Student: The target is a PMEI domain-containing protein from Abeliophyllum distichum: MFDNVKADLIGDICSEAHNHVSCNQVLRSVPHSAKADLRDLGQIAIDKATAMAKTTLILVKALGKGQVSSICAEVFGDVIHNLNECPGLLRSSNRLSPNDLSAEASSAMYELVACDDKYEGNEPANVKQAIQTTYDTLSIILAIAARL

The starting binder is an antibody Fv, numbered sequentially along each chain: VH: QVQLQQSDAELVKPGASVKISCKASGYSTKIYSYHWAKQKPEQGLEWIGYIRLSSGTTKYNEKFKGKATLTADKSSSTAYMQLNSLTSEDSAVYFCKREAIPHWGQGTTLTVSS VL: DIQMTQSPASLSVSVGETVTITCRASENIHWLLAWYQQKQGKSPQLLVYAAKILADGVPSRFSGSGSGTQYSLKINSLQSEDFGSYYCQHVYSSPRTFGGGTRLEIK

Co-folded model of the target and the binder:
Amino acid sequence: MFDNVKADLIGDICSEAHNHVSCNQVLRSVPHSAKADLRDLGQIAIDKATAMAKTTLILVKALGKGQVSSICAEVFGDVIHNLNECPGLLRSSNRLSPNDLSAEASSAMYELVACDDKYEGNEPANVKQAIQTTYDTLSIILAIAARL
Amino acid sequence: QVQLQQSDAELVKPGASVKISCKASGYSTKIYSYHWAKQKPEQGLEWIGYIRLSSGTTKYNEKFKGKATLTADKSSSTAYMQLNSLTSEDSAVYFCKREAIPHWGQGTTLTVSS
Amino acid sequence: DIQMTQSPASLSVSVGETVTITCRASENIHWLLAWYQQKQGKSPQLLVYAAKILADGVPSRFSGSGSGTQYSLKINSLQSEDFGSYYCQHVYSSPRTFGGGTRLEIK
């Protein structure tokens, strides 16, 4: 009976995420994730968010050199910078590191909102989807940080 | 540490325009946005809009489009808000704040006297 | 626009009591919520960001909680310097709407 109670850490995390379907896809698609501990799952989320942010940067740059594309390219550079700080914060034994991890992820989410606001709904569908996917993946990092 | 210093209180007549400044000092390694809020006496806070200092990107609360114009000077780390066509309804304290982790300026009192 | 419903609007309490202030968002704001304290005649000061993270220098008697559409600020063992007004704000989308505020008064 009790052996089954601890089986779904991923399910518990994803119930707090913005998009619980996307969260399950992210956290369950990597080998050995079923046995991953909380910090291992955090690294999976950081890696996926970083990959999506880099992909989005490429998409935004491909729209040309207009003011909106240039601004959003800077935004995604900042998001990638924030994500680069996250692995060290995730694995640190410092009692304040979970708070700092949450701050880096939430700061990255604020930057995405700024970019989306600049497009005012006029961005191509693939760019809008990439922004949303990056946002959803950052919310997984927040959900994990809250449980550290 | 970052400090936000706003320009002095203004007393103006209806129909005029004013420009309120918000100067940041201290060291920062991150690019930040400056947000503005309005607070009438004994009332709550209203969000006006933001400007990203590095790019000049703005976003406005629809209520304040045409009323407020946000600008910035990156070289002096100063954000500005111009308020146009002033009426007594614009009498309030106006605050700037920096994000992503909020830090507030001291506020600028605007009095529009009839 | 996302509306923030903050309650109570005012509260009269004594030093040493525990206070809870709530904010409800009209849609999911994903922990992108800040709490501010404002003393009369002063600017707001950050207490909590990202719903749960205490700002530097804020006493541990303050705590934030919640998720989705419902968030709370709790003040344990209230001190005389805690009287004033409290506001939540979501920072999830434009406009970044504030709650209506809570005036915390000495009984």

How does it sit?

Tutor: Against a largely helical, acidic surface. Heavy-chain K30 forms a salt bridge with target E104, heavy-chain R52 with target D78 and E111, and light-chain R96 with target D117. Light-chain L32 rests against target M109, Y110 and Y135. All structures and binding effects here are computed, not measured.

Student: Light-chain Y49 lies against target A103. Does Y to D at position 49 help or hurt?

Tutor: It hurts, in the prediction, and the mutant has no reliable placement. A small charged group is probably a poor substitute for a ring covering a nonpolar spot.

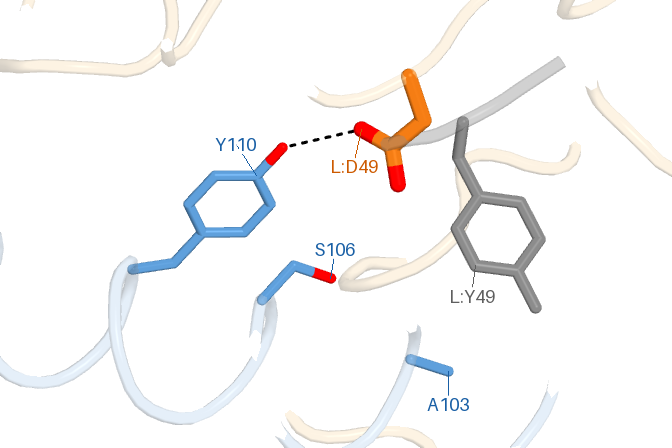
Light-chain Y to D at position 49 near target A103, S106 and Y110, with the old side chain gray, the new one orange and target residues blue. These views use one predicted model apiece and draw its polar contacts as dashes; the description keeps to bonds found in a majority of the models.

Student: Heavy-chain I31 grazes target D78 and E111, the partners of heavy-chain R52. Does combining I to R at position 31 with R to S at position 52 enhance binding?

Tutor: No, it reduces predicted binding, and the docking becomes uncertain. The new arginine apparently cannot replace the lost one, though either mutation could be responsible.

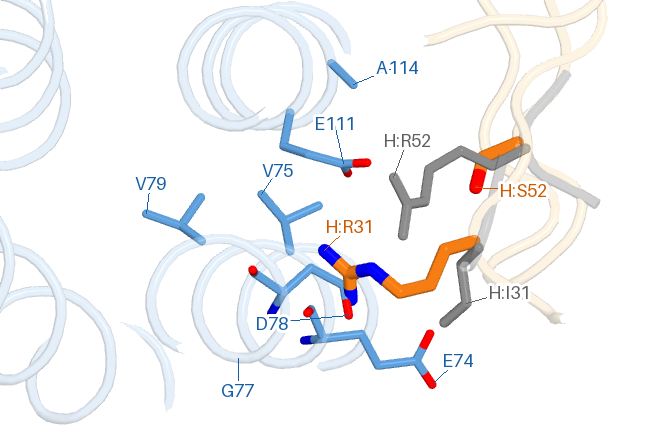
Heavy-chain I to R at position 31 and R to S at position 52, overlaid on the baseline pose near target D78 and E111.

Student: Light-chain R96 pairs with target D117. Tell me whether R to M at position 96 raises binding.

Tutor: It doesn't; it lowers modelled binding. No convincing arrangement emerges, plausibly because methionine offers length without the charge that aspartate attracts.

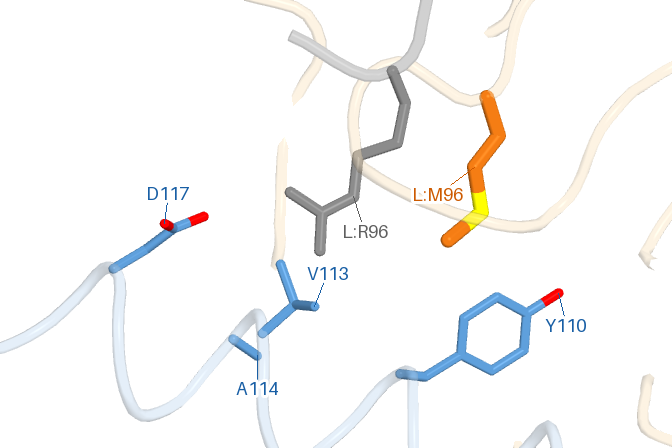
Light-chain R to M at position 96, with target Y110, V113, A114 and D117.

Student: Heavy-chain S54 just reaches target E74. Does the antibody bind better with S to K at position 54?

Tutor: Yes, it is predicted to, and this becomes the baseline. The lysine lies along target E74 and forms a salt bridge with D78, so extra positive charge seems to suit this acidic patch.

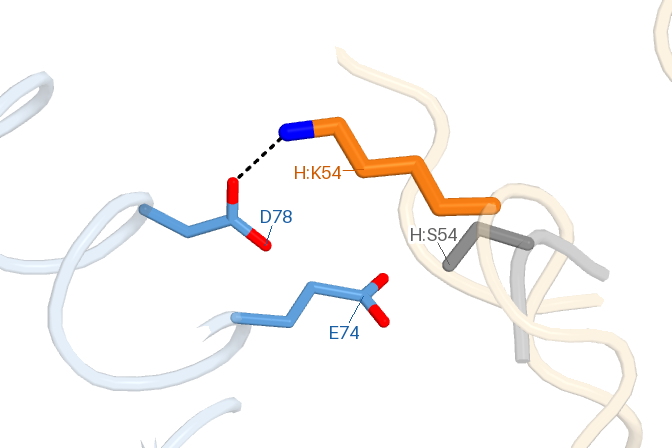
Heavy-chain S to K at position 54, with target E74 and D78.

Student: Heavy-chain T57 rests against target I71 and K118. Does T to D at position 57 help or hurt?

Tutor: It helps greatly in the prediction, and is carried forward. Aspartate keeps both contacts and adds a salt bridge to target K118. That likely outweighs a new close approach of like charges, light-chain D56 and target D100.

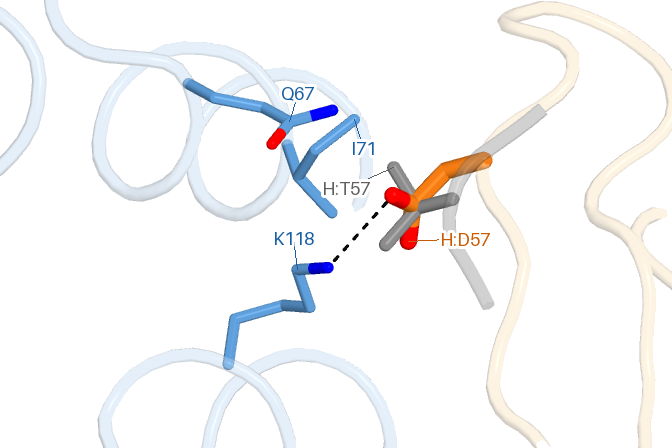
Heavy-chain T to D at position 57, with target Q67, I71 and K118.

Student: Light-chain Y92 now brushes target V113. Does Y to R at position 92 enhance binding?

Tutor: No, computed binding is essentially unaltered, so the baseline stays. Arginine pairs with target D116, hydrogen bonds appear elsewhere, and that like-charge approach disappears. The contacts don't explain why nothing is gained.

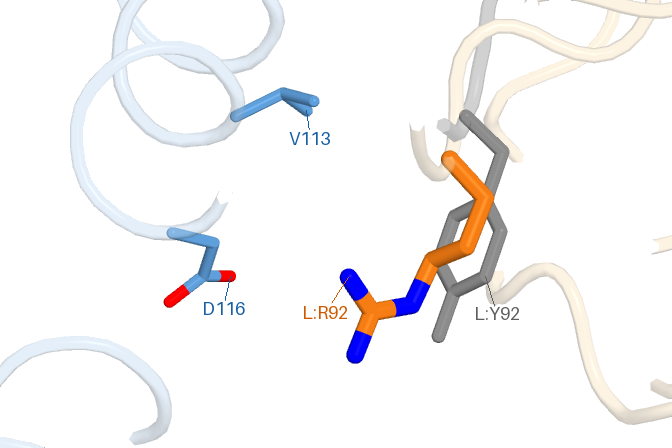
Light-chain Y to R at position 92, with target V113 and D116.

Student: Light-chain L33 has no lasting target contact, while light-chain V91 leans on target Y110. Tell me whether L to F at position 33 with V to A at position 91 raises binding.

Tutor: It does in the model, and both join the baseline. Alanine still meets target Y110, phenylalanine skims it, and heavy-chain K59 gains a hydrogen bond to the backbone of target D117. The pair may improve the fit around Y110, but their contributions can't be separated.

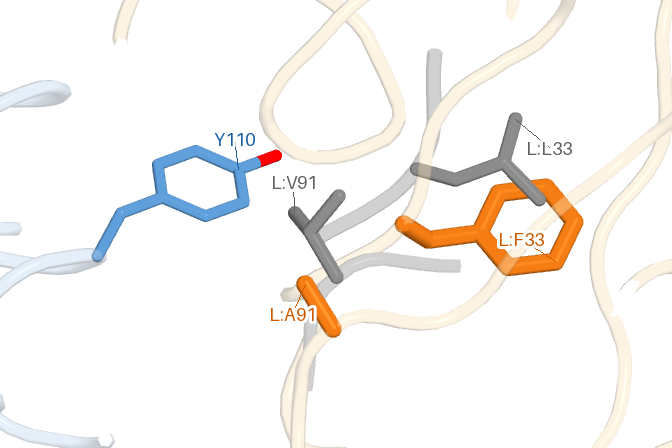
Light-chain L to F at position 33 and V to A at position 91, with target Y110.

Student: Heavy-chain R52 now bridges to target E74, D78 and E111, while heavy-chain D57 meets target I71 and K118. Is binding better with R to Q at position 52 and D to W at position 57?

Tutor: No, it is predicted to be far worse. Glutamine only hydrogen-bonds to target E111, and tryptophan lies against target I71, C115 and K118. Heavy-chain Y32 also lets go of target D78. Losing salt bridges at both mutated positions is the likely cost.

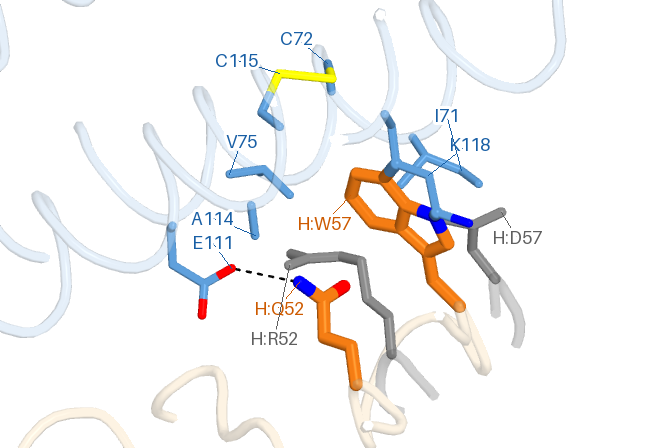
Heavy-chain R to Q at position 52 and D to W at position 57, with target I71, E111, C115 and K118.

Student: Heavy-chain Y50 touches and hydrogen-bonds to target D117. Does Y to F at position 50 help or hurt?

Tutor: It hurts predicted binding badly. Phenylalanine makes no lasting target contact, and heavy-chain Y32 and K59 lose hydrogen bonds to the target's backbone. Only a hydroxyl is removed, which suggests that its bond steadies the surrounding interface.

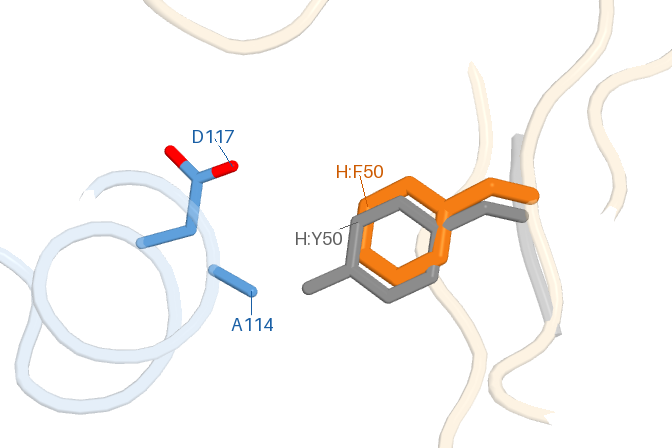
Heavy-chain Y to F at position 50, with target A114 and D117.

Student: Heavy-chain I101 sits against target A103, and heavy-chain R52 holds its acidic cluster. Does R to K at position 52 with I to F at position 101 enhance binding?

Tutor: No, it sharply reduces modelled binding. Lysine bridges only to target E111, phenylalanine loses hold of the target, and heavy-chain K30 loses its bridge to target E104. Lysine may be unable to span the acids as arginine's broad tip does, but the bulkier ring could also be responsible.

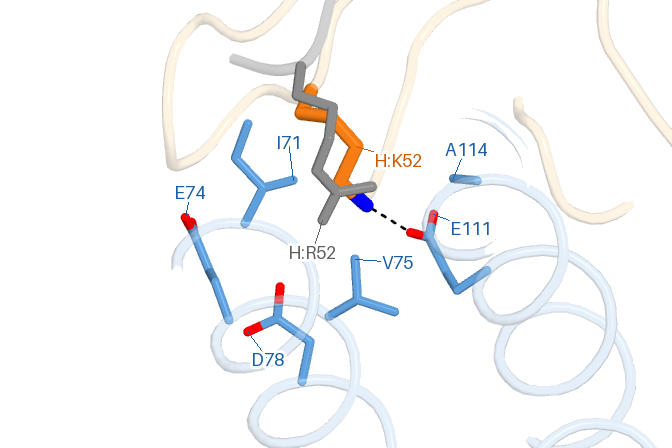
Heavy-chain R to K at position 52, with target E74, D78 and E111.

Student: Heavy-chain K30 touches target H81 and pairs with E104. Tell me whether K to R at position 30 raises binding.

Tutor: It doesn't; predicted binding is flat, so lysine stays. Arginine keeps those contacts and adds hydrogen bonds to target H81 and N82. Perhaps the shared positive charge is what counts.

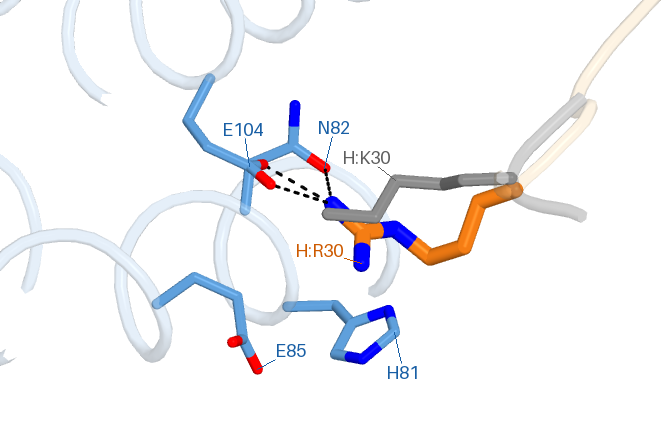
Heavy-chain K to R at position 30, with target H81, N82, E85 and E104.

Student: Light-chain Y92 still grazes target V113. Does the present baseline bind better with Y to R at position 92?

Tutor: No, about the same by computation, and tyrosine stays. The salt bridge to target D116 forms again, possibly only repaying the cost of drawing both charges away from water.

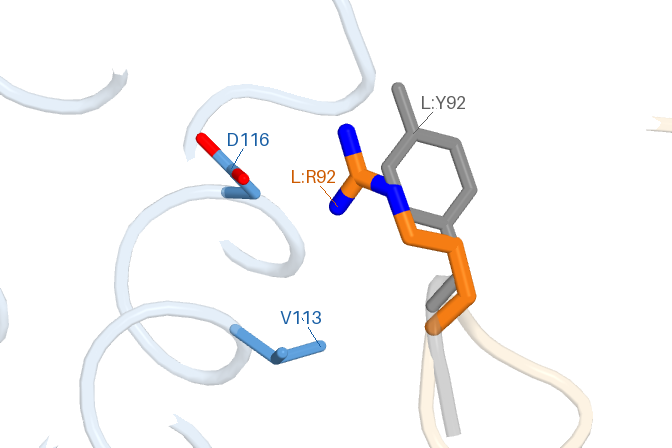
Light-chain Y to R at position 92, beside target V113 and D116.

Student: Heavy-chain K30 engages target H81 and E104, and heavy-chain Y50 engages target D117. Does K to S at position 30 with Y to E at position 50 help or hurt?

Tutor: It hurts severely in the prediction, leaving no trustworthy pose. Serine cannot form the salt bridge, and glutamate would face another acid; either could contribute.

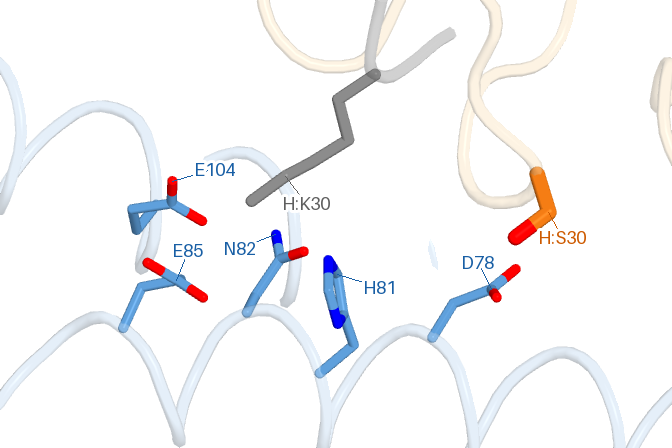
Heavy-chain K to S at position 30, overlaid on the baseline pose near target H81, N82 and E104.

Student: Heavy-chain E99 hardly reaches target Y110. Does E to F at position 99 enhance binding?

Tutor: No, expected binding is about unchanged, and the baseline stands. The ring does settle against target Y110, but that extra packing seems to bring no net benefit.

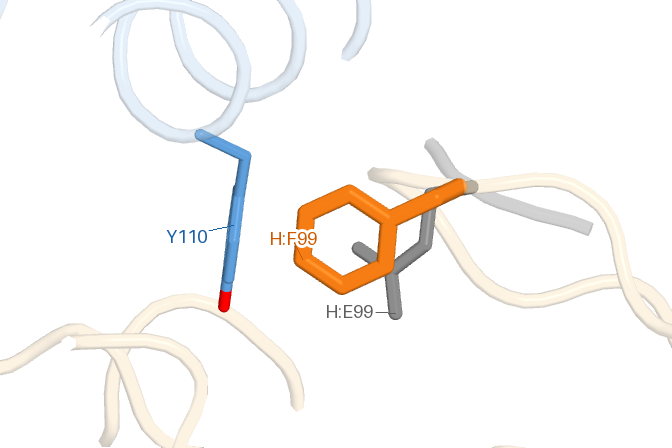
Heavy-chain E to F at position 99, with target Y110.

Student: Light-chain W31 rests on target H18. Tell me whether W to H at position 31 raises binding.

Tutor: It doesn't; modelled binding is flat, so tryptophan remains. Histidine keeps the same contact, suggesting that a smaller ring suffices.

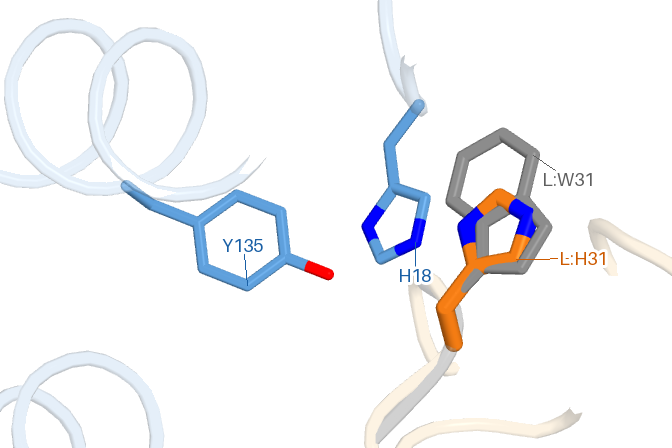
Light-chain W to H at position 31, with target H18 and Y135.

Student: Heavy-chain R52 pairs with target E74, D78 and E111, and light-chain L32 nestles among target M109, Y110 and Y135. Is binding better with R to S at position 52 and L to E at position 32?

Tutor: No, it is predicted to be much worse, with no dependable docking. The mutant removes a positive charge from an acidic patch and puts a negative one against a hydrophobic patch. Both plausibly hurt, in unknown shares.

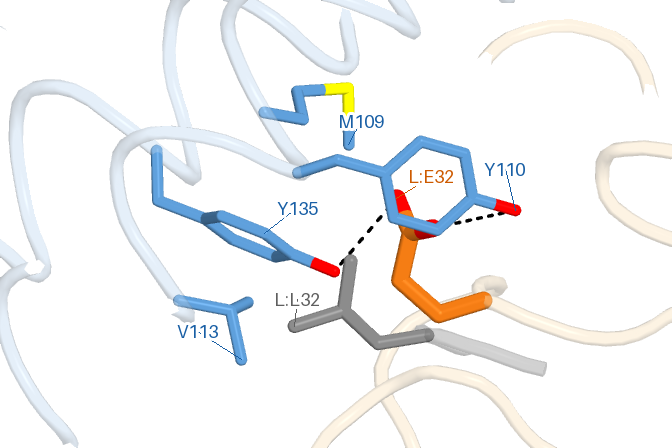
Light-chain L to E at position 32, with target M109, Y110, V113 and Y135.

Student: Heavy-chain D57 touches target I71 and bridges to K118. Does D to Q at position 57 help or hurt?

Tutor: It hurts computed binding. Glutamine keeps target I71 but loses K118, supporting the idea that aspartate's advantage is its charge.

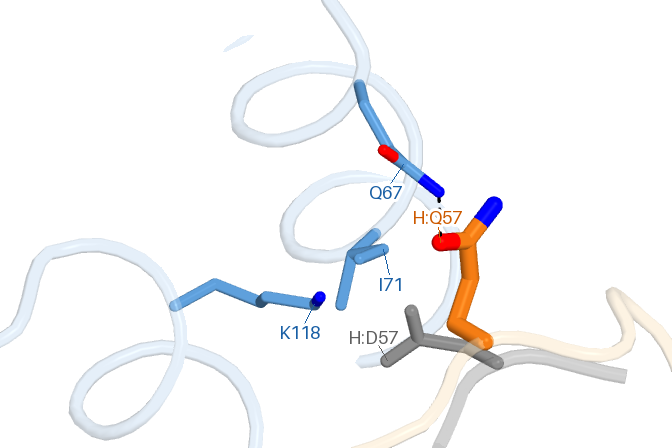
Heavy-chain D to Q at position 57, with target Q67, I71 and K118.

Student: Which design is best overall?

Tutor: The one carrying heavy-chain S to K at position 54 and T to D at position 57, plus light-chain L to F at position 33 and V to A at position 91. It is predicted to bind far better than the start, with a confidently modelled interface: VH: QVQLQQSDAELVKPGASVKISCKASGYSTKIYSYHWAKQKPEQGLEWIGYIRLKSGDTKYNEKFKGKATLTADKSSSTAYMQLNSLTSEDSAVYFCKREAIPHWGQGTTLTVSS VL: DIQMTQSPASLSVSVGETVTITCRASENIHWLFAWYQQKQGKSPQLLVYAAKILADGVPSRFSGSGSGTQYSLKINSLQSEDFGSYYCQHAYSSPRTFGGGTRLEIK

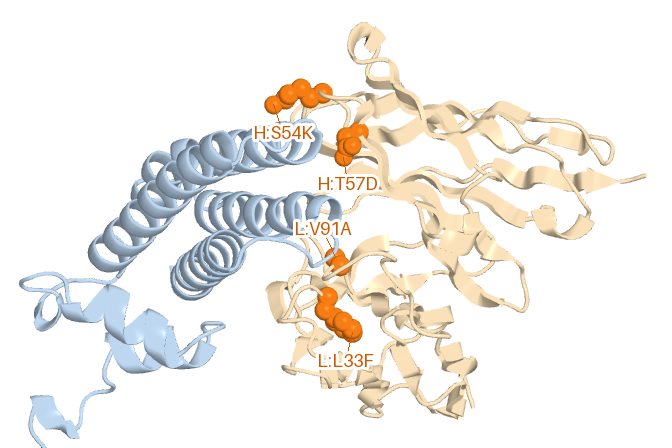
The final complex, with the target pale blue, the binder pale orange and side chains that differ from the start as orange spheres.

Student: So what does this target want from a binder?

Tutor: The predictions favor charges matched patch by patch: lysine at heavy-chain 54 for target D78, aspartate at heavy-chain 57 for target K118, and arginine at light-chain 96 for target D117, which also wants the hydroxyl of heavy-chain Y50. Arginine at heavy-chain 52 appears central to the target's E74, D78 and E111 cluster, although it is never mutated alone. Either lysine or arginine serves at heavy-chain 30, opposite target E104.

Around target Y110, they favor light-chain F33 and A91 together, and probably a hydrophobic residue at light-chain 32. They argue against neutralizing the key charges, removing that hydroxyl, or replacing light-chain Y49 with an acid. Extra contacts from light-chain 92 or heavy-chain 99 bring no predicted gain.